User: The target is a YlxR family protein from Thermodesulfobacteriota.

Target sequence: MRNPARSSREKQMVRTCVGCGGKFTKSELIRYVWCDSGPVPDPAQRALGRGAYCCKQKKCSDRFLKKRKIWRRVFRLSSDL

Starting antibody Fv, numbered sequentially along each chain: VH: EVQLVESGGGLIQPGGSLRLSCAASGLTFSSSYMHWVRQAPGKGLEWVSVLTTGGDTNYADSVKGRFTISRNNSKNTLYLQMNSLRAEDTAIYYCARQFMFSLGSWGQGTLVTVSS VL: DIQMTQSPSSVSASVGDRVTITCRASQGVSALLAWYQQKPGKAPQLLIYAADNLQSGVPPRFSGSGSGTDFTLTITSLQPEDFASYYCQQGDWDLIFTFGGGTKVEIK

All structures and outcomes here are predicted, with no measurements behind them.

Where does a variant with heavy-chain Q98W and F101T land relative to the starting design?

Model: Far below it in the predictions. In CDR-H3, Gln98 rests against target Val40, and Phe101 against target Tyr32, Pro41 and Leu65. The variant cannot be placed reliably, so its contacts are unknown. Crowding by tryptophan or loss of the phenyl ring could be responsible.

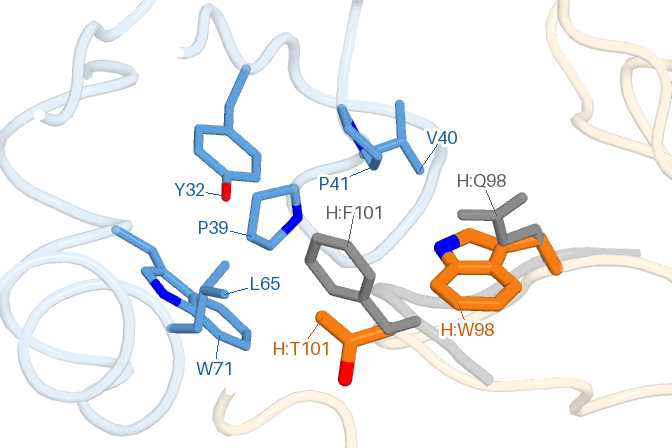
Heavy-chain Q98W and F101T near target Tyr32, Val40, Pro41 and Leu65, with old side chains gray, new ones orange and target residues blue. Here and below, any dashes link polar atoms that lie close in one sampled model; only those that persist from model to model count as bonds in the text.

User: Do heavy-chain G54Y and F101M, with light-chain G28S and S30H, weaken the interaction?

Model: Yes, it is predicted to weaken. Heavy-chain Tyr54 gains a hydrogen bond to target Asp42 and touches Ala44 and Ala47, but Met101 keeps only Pro41 of the ring's partners. Light-chain position 30 gives up target Lys58 and only grazes Lys56, while Ser28 stays clear. The lost aromatic packing may outweigh the gains.

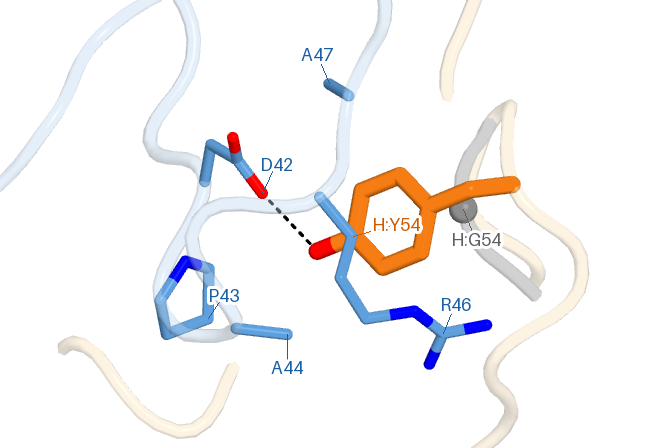
Heavy-chain G54Y beside target Asp42, Ala44 and Ala47.

User: Are heavy-chain T28K and Y33W likely to strengthen binding?

Model: No, predicted binding is far weaker. In CDR-H1, Thr28 only brushes target Asp36, whereas Tyr33 lies against Val40 and hydrogen-bonds to the Pro41 backbone. No dependable arrangement emerges for the variant. Tryptophan may be too bulky here, though the two changes cannot be separated.

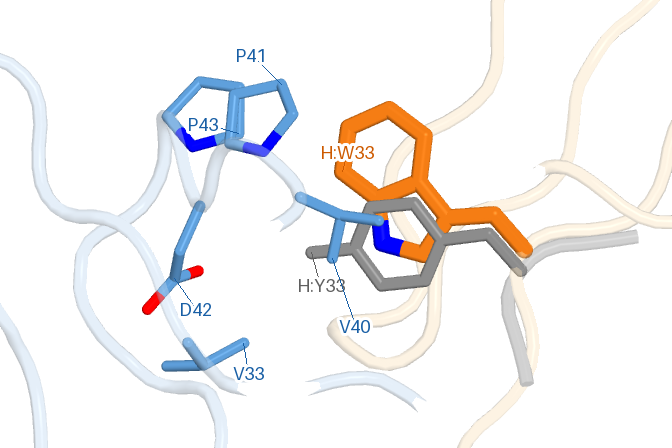
Heavy-chain Y33W near target Val40 and Pro41.

User: Is heavy-chain M100I, with light-chain S30G, A31S and L32H, predicted to be an improvement?

Model: No, it is roughly equal, so the starting design stays. Heavy-chain Ile100 keeps methionine's contacts with target Leu65 and Trp71 and adds a backbone hydrogen bond to Pro39. Light-chain Ser31 and His32 hydrogen-bond to target Asp62 and Ser61, respectively, but position 32 loses Leu65 and Gly30 hardly reaches Lys58. The polar gains may just offset the lost packing.

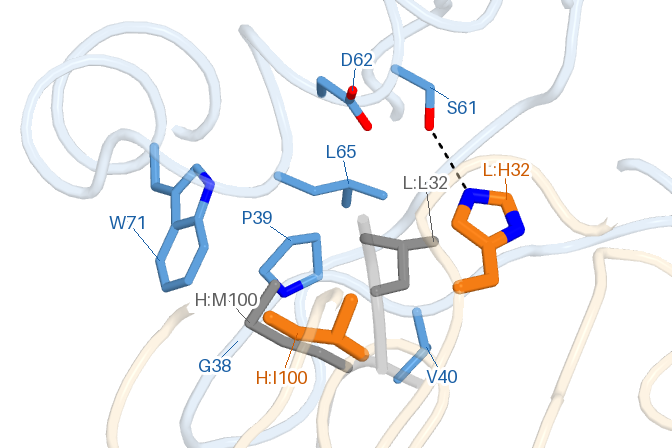
Heavy-chain M100I and light-chain L32H with target Pro39, Ser61, Leu65 and Trp71.

User: Will heavy-chain G54R and F101H, with light-chain S30F and L95Y, let the binder engage the target more strongly?

Model: No, less strongly, according to the prediction. Heavy-chain His101 hydrogen-bonds to target Tyr32 but loses Leu65. Heavy-chain Arg54 bonds to the backbone of target Arg46, bringing two positive charges together. Light-chain Phe30 shifts from target Lys58 to Lys56, and Tyr95 from Pro41 to Pro43. Repulsion and thinner hydrophobic packing are both plausible costs.

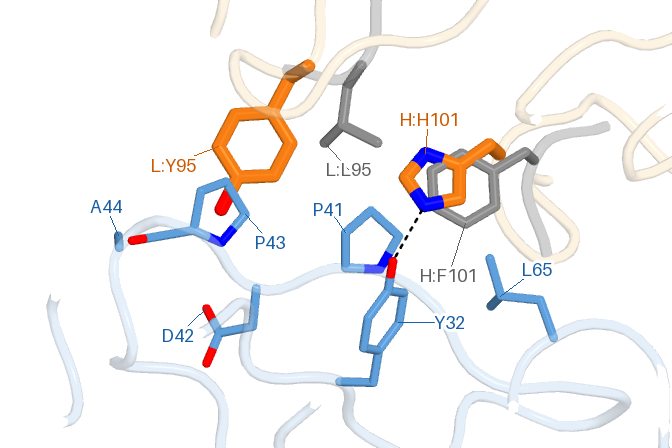
Heavy-chain F101H and light-chain L95Y with target Tyr32, Pro41, Pro43 and Leu65.

User: Where do light-chain A31S and L32M put the design?

Model: Above the starting design in the predictions, making this the best design so far. In CDR-L1, Ala31 only skims target Asp62, while serine's hydroxyl can hydrogen-bond to it. Met32 keeps leucine's contact with target Leu65 and also reaches Lys66. The pair seems to add contacts along this helix without giving any up, though neither change is tested alone.

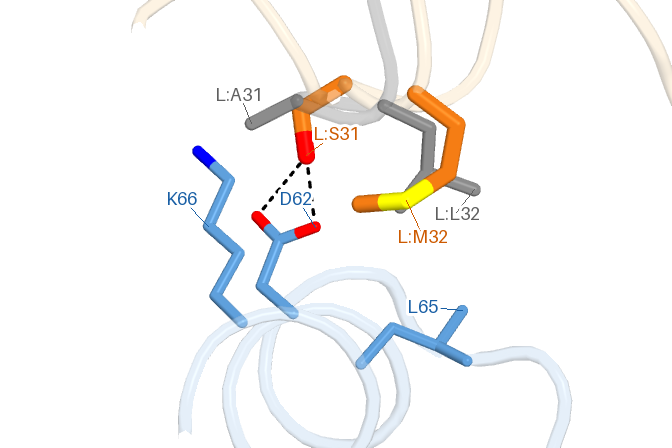
Light-chain A31S and L32M against target Asp62, Leu65 and Lys66.

User: With those carried forward, do heavy-chain Y33F and light-chain S31A weaken the interaction?

Model: No, the modelled interaction is essentially unaffected, and neither change is kept. Heavy-chain Phe33 loses the hydrogen bond to target Pro41 but touches Val33 and Ala47 as well as Val40, and heavy-chain Thr53 gains a bond to the target Leu48 backbone. Light-chain Ala31 loses the bond to target Asp62. Neither hydroxyl looks indispensable, perhaps because the new contacts compensate.

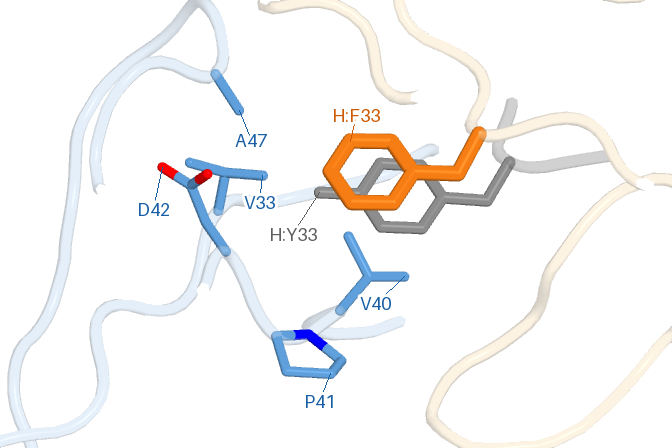
Heavy-chain Y33F among target Val33, Val40, Pro41 and Ala47.

User: Are light-chain S31N and L95Q likely to strengthen binding?

Model: No, they are predicted to weaken it greatly. Asn31 loses the hydrogen bond to target Asp62, although light-chain Ser30 picks one up, and Met32 slips off target Lys66. In CDR-L3, Leu95 covers target Pro41 and Pro43, while glutamine bonds to the Pro41 backbone and leaves Pro43. A polar amide may suit these nonpolar rings poorly.

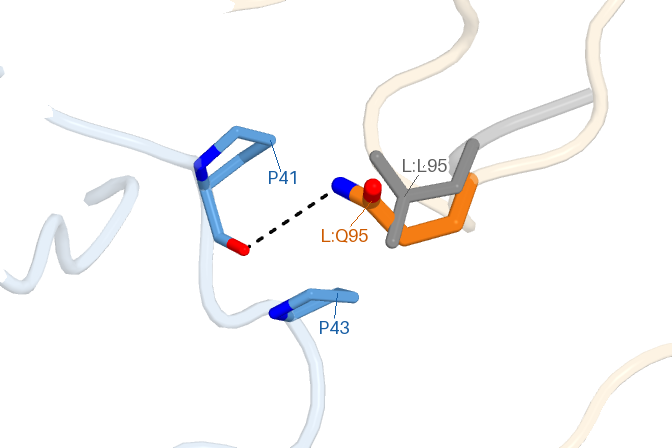
Light-chain L95Q beside target Pro41 and Pro43.

User: Is a variant with heavy-chain S32R and Q98F predicted to improve on the best design so far?

Model: Yes, it is an improvement, and both changes carry forward. Ser32 hardly reaches target Asp36, whereas arginine lies against it and forms a salt bridge, taking over from heavy-chain Arg97. Phe98 settles against target Val40 and Pro41, which glutamine only brushes in the preceding best design. Better charge pairing and hydrophobic coverage could both contribute.

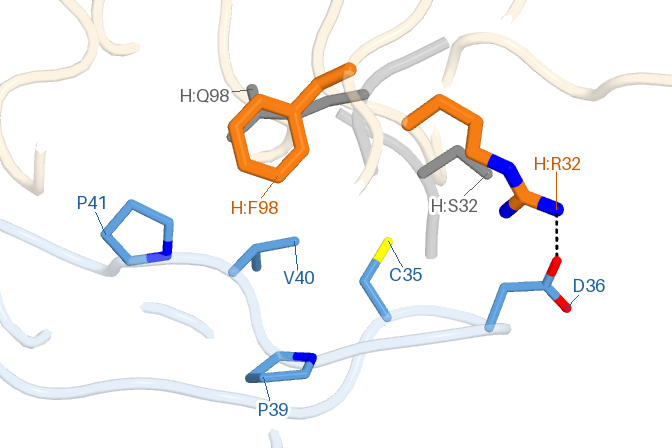
Heavy-chain S32R and Q98F with target Asp36, Val40 and Pro41.

User: Will heavy-chain M100F, with light-chain M32I, D52E and W93V, make the binder engage more strongly?

Model: No, predicted engagement is much weaker. Heavy-chain Phe100 adds contact with target Leu65, but light-chain Ile32 loses target Lys66, and Glu52 fails to keep aspartate's salt bridge to that lysine. Light-chain Val93 retains target Ile30 and trades Pro43 for Pro41. The light-chain hydrogen bonds from Ser31 and Ala50 also vanish, suggesting a looser hold on the helix.

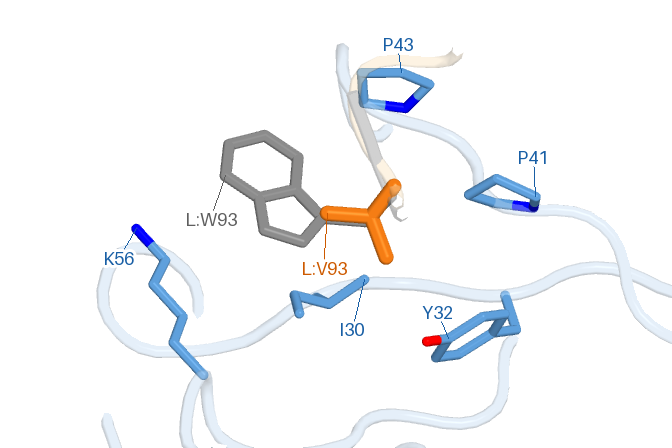
Light-chain W93V near target Ile30, Pro41 and Pro43.

User: Where does a variant with light-chain A50E and W93I land?

Model: Far below the best design so far, as modelled. Glu50 keeps alanine's backbone hydrogen bond to target Lys66 without adding a salt bridge. Ile93 touches target Ile30 but loses tryptophan's contact with Pro43. A smaller side chain may cover this patch poorly, though the contacts do not explain so large a drop.

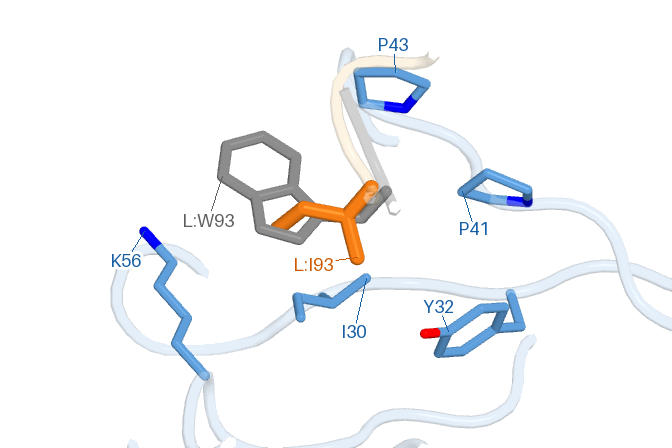
Light-chain W93I near target Ile30 and Pro43.

User: Do heavy-chain R32V and light-chain Y49A weaken the interaction?

Model: Yes, the computed interaction weakens. Heavy-chain Val32 has no charge to pair with target Asp36 and loses contact with it. Light-chain Ala49, in the framework, lacks tyrosine's hydrogen bond to target Arg68. Heavy-chain Tyr33 and Met100 also lose packing against target Pro41 and Trp71, respectively, so the cost may be spread widely.

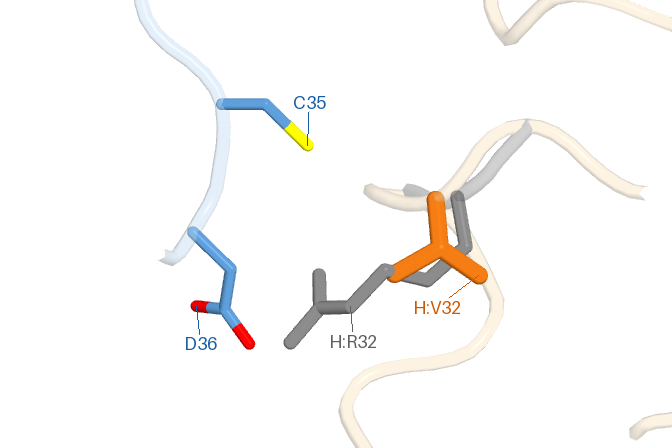
Heavy-chain R32V beside target Cys35 and Asp36.

User: Is heavy-chain R32G, with light-chain M32Y, D52Y and N53D, likely to strengthen binding?

Model: No, binding is expected to be far weaker. Heavy-chain Gly32 gives up the salt bridge to target Asp36, though Arg97 resumes it. Light-chain Tyr32 bonds to the target Leu65 backbone, and Asp53 pairs with target Arg68. However, light-chain positions 32, 50 and 52 all lose target Lys66, which the new bonds apparently cannot make up for.

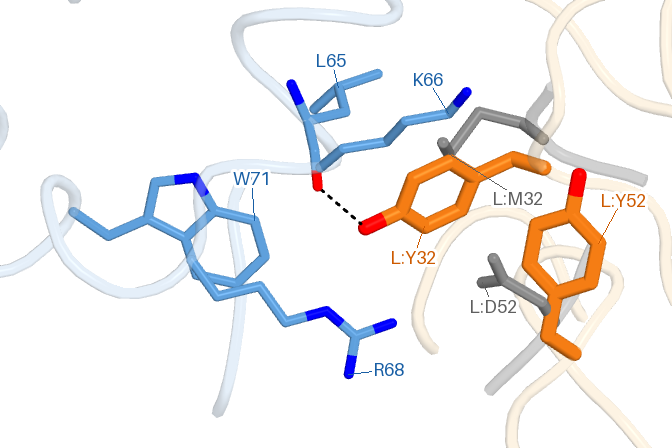
Light-chain M32Y and D52Y near target Leu65, Lys66 and Arg68.

User: Are heavy-chain G54A, N58T and G104D, with light-chain N53S, predicted to be an improvement?

Model: Yes, and all four join the best design so far. In CDR-H2, Gly54 has no stable target contact, while alanine rests against target Arg46 and hydrogen-bonds to it through its own backbone. Heavy-chain Thr58 and Asp104 and light-chain Ser53 make no lasting contact. Ala54 offers the most visible explanation, but the others could act indirectly.

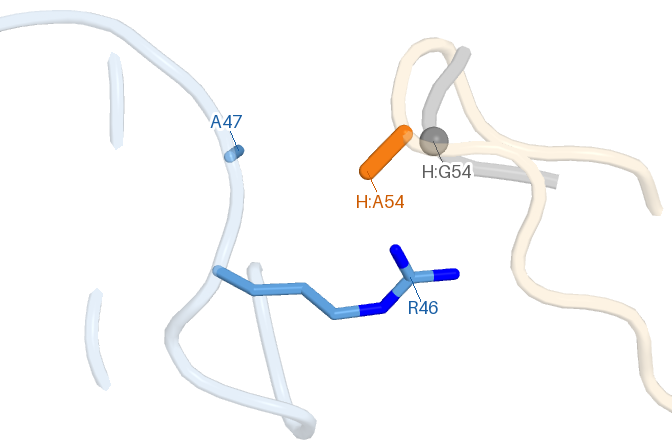
Heavy-chain G54A beside target Arg46 and Ala47.

User: Will heavy-chain R32L, with light-chain M32I, D92Q and W93E, let the binder engage more strongly?

Model: No, less strongly in the model. Heavy-chain Leu32 touches target Asp36 without a salt bridge, and light-chain Ile32 loses target Lys66. Light-chain Gln92 reduces aspartate's salt bridge with target Lys58 to a hydrogen bond. Light-chain Glu93 takes over that bridge but abandons target Pro43 and Lys56, so moving the charge seems to cost packing.

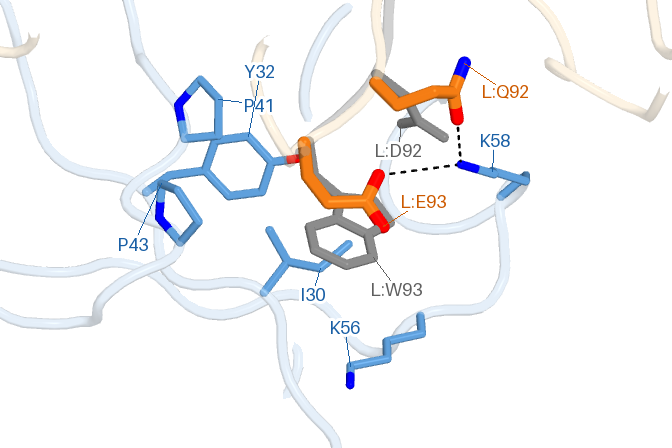
Light-chain D92Q and W93E with target Ile30, Pro43, Lys56 and Lys58.

User: Where do light-chain M32H and W93F leave the design?

Model: Below the best design so far in the predictions. His32 hydrogen-bonds to target Ser61 and keeps Leu65 but loses Lys66. Phe93 holds only Ile30, where tryptophan also spans target Pro43 and Lys56. An aromatic ring alone may therefore be insufficient, and tryptophan's breadth may matter.

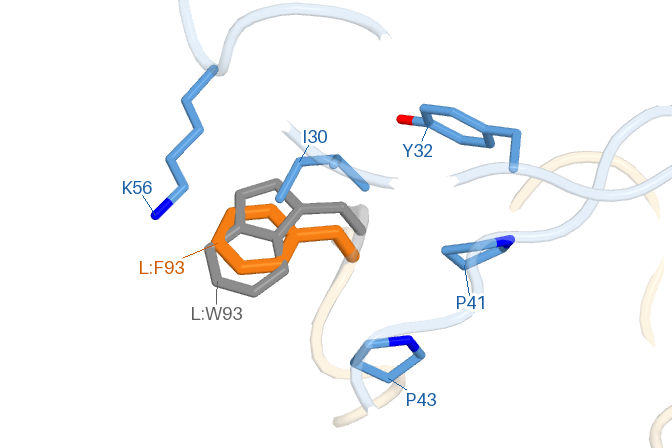
Light-chain W93F near target Ile30, Pro43 and Lys56.

User: Do light-chain S30H and W93R weaken the interaction?

Model: Yes, it is predicted to weaken. His30, like serine, makes only glancing contact. Arg93 keeps target Ile30 and Lys56 and hydrogen-bonds to Ser61 and the Lys56 backbone, but loses Pro43. Light-chain Asp92 also loses its salt bridge to target Lys58, possibly because the added positive charge disturbs that pairing.

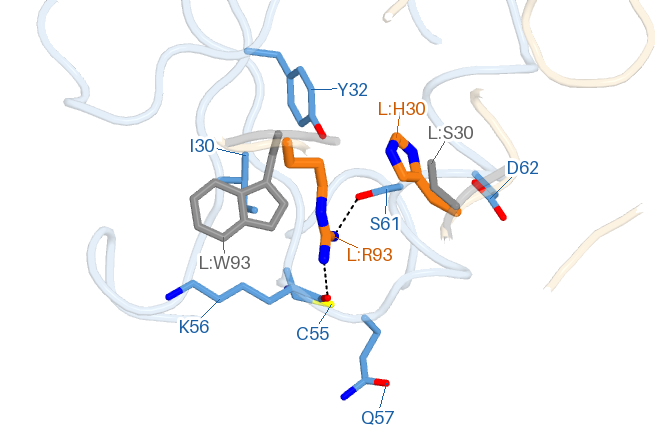
Light-chain S30H and W93R with target Ile30, Lys56, Ser61 and Asp62.

User: Are heavy-chain S31A, F99M and M100S, with light-chain D92S, likely to strengthen binding?

Model: No, the prediction is weaker binding. Heavy-chain Ala31 loses serine's hydrogen bond to target Asp36, Met99 only grazes Ser37, and Ser100 loses methionine's reach to Pro39 and Trp71. Light-chain Ser92 drops the salt bridge to target Lys58. Each change removes something, so the cost cannot be assigned to one.

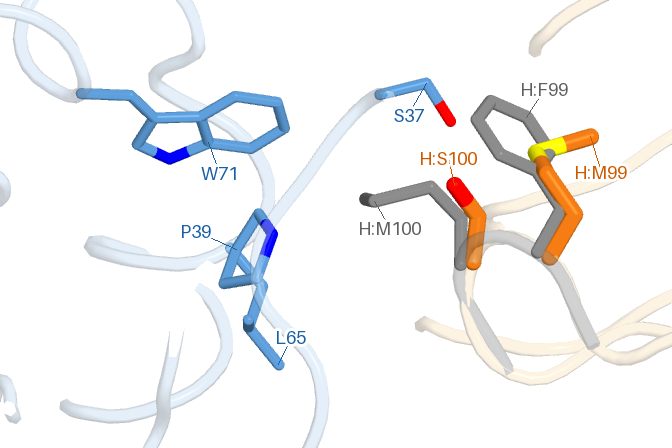
Heavy-chain F99M and M100S near target Ser37, Pro39 and Trp71.

User: Which design is best overall?

Model: The one combining heavy-chain S32R, G54A, N58T, Q98F and G104D with light-chain A31S, L32M and N53S. It is predicted to be far better than the start, with a confidently modelled interface.

Final sequence: VH: EVQLVESGGGLIQPGGSLRLSCAASGLTFSSRYMHWVRQAPGKGLEWVSVLTTAGDTTYADSVKGRFTISRNNSKNTLYLQMNSLRAEDTAIYYCARFFMFSLDSWGQGTLVTVSS VL: DIQMTQSPSSVSASVGDRVTITCRASQGVSSMLAWYQQKPGKAPQLLIYAADSLQSGVPPRFSGSGSGTDFTLTITSLQPEDFASYYCQQGDWDLIFTFGGGTKVEIK

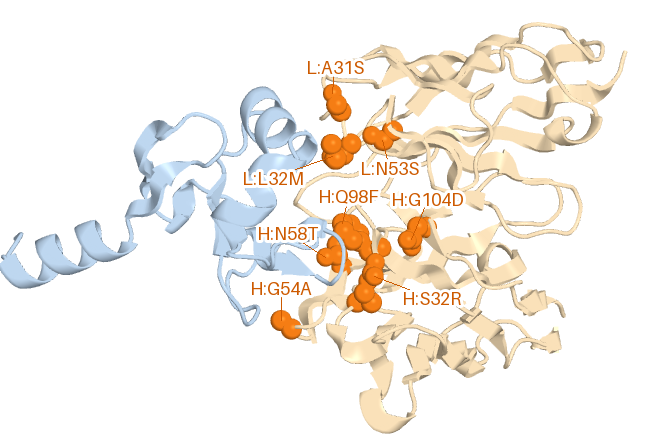
The final complex, with the target pale blue, the binder pale orange and side chains differing from the start as orange spheres.

User: What does this target want from a binder?

Model: The predictions favor hydrophobic coverage flanked by matched charges, though positional preferences are inferences from changes made in groups. Target Val40 and Pro41 take aromatic rings: tyrosine or phenylalanine at heavy-chain 33, and phenylalanine at heavy-chain 98 and 101, the latter also reaching target Leu65. Heavy-chain 100 suits methionine or isoleucine against target Trp71. Light-chain Trp93 and Leu95 cover the patch around target Ile30 and Pro43, and flexible light-chain Met32 spans target Leu65 and Lys66.

Around these, the favored design pairs heavy-chain Arg32 with target Asp36, heavy-chain Asp56 with target Arg46, and light-chain Asp52 and Asp92 with target Lys66 and Lys58, respectively. Small side chains fit at heavy-chain 54 and light-chain 31.

The predictions argue against replacing light-chain Trp93 or heavy-chain Phe101 or Arg32, since every variant doing so fares worse. They also suggest avoiding tryptophan at heavy-chain 33 or 98, releasing target Lys66, or giving up hydrophobic packing just to gain a hydrogen bond.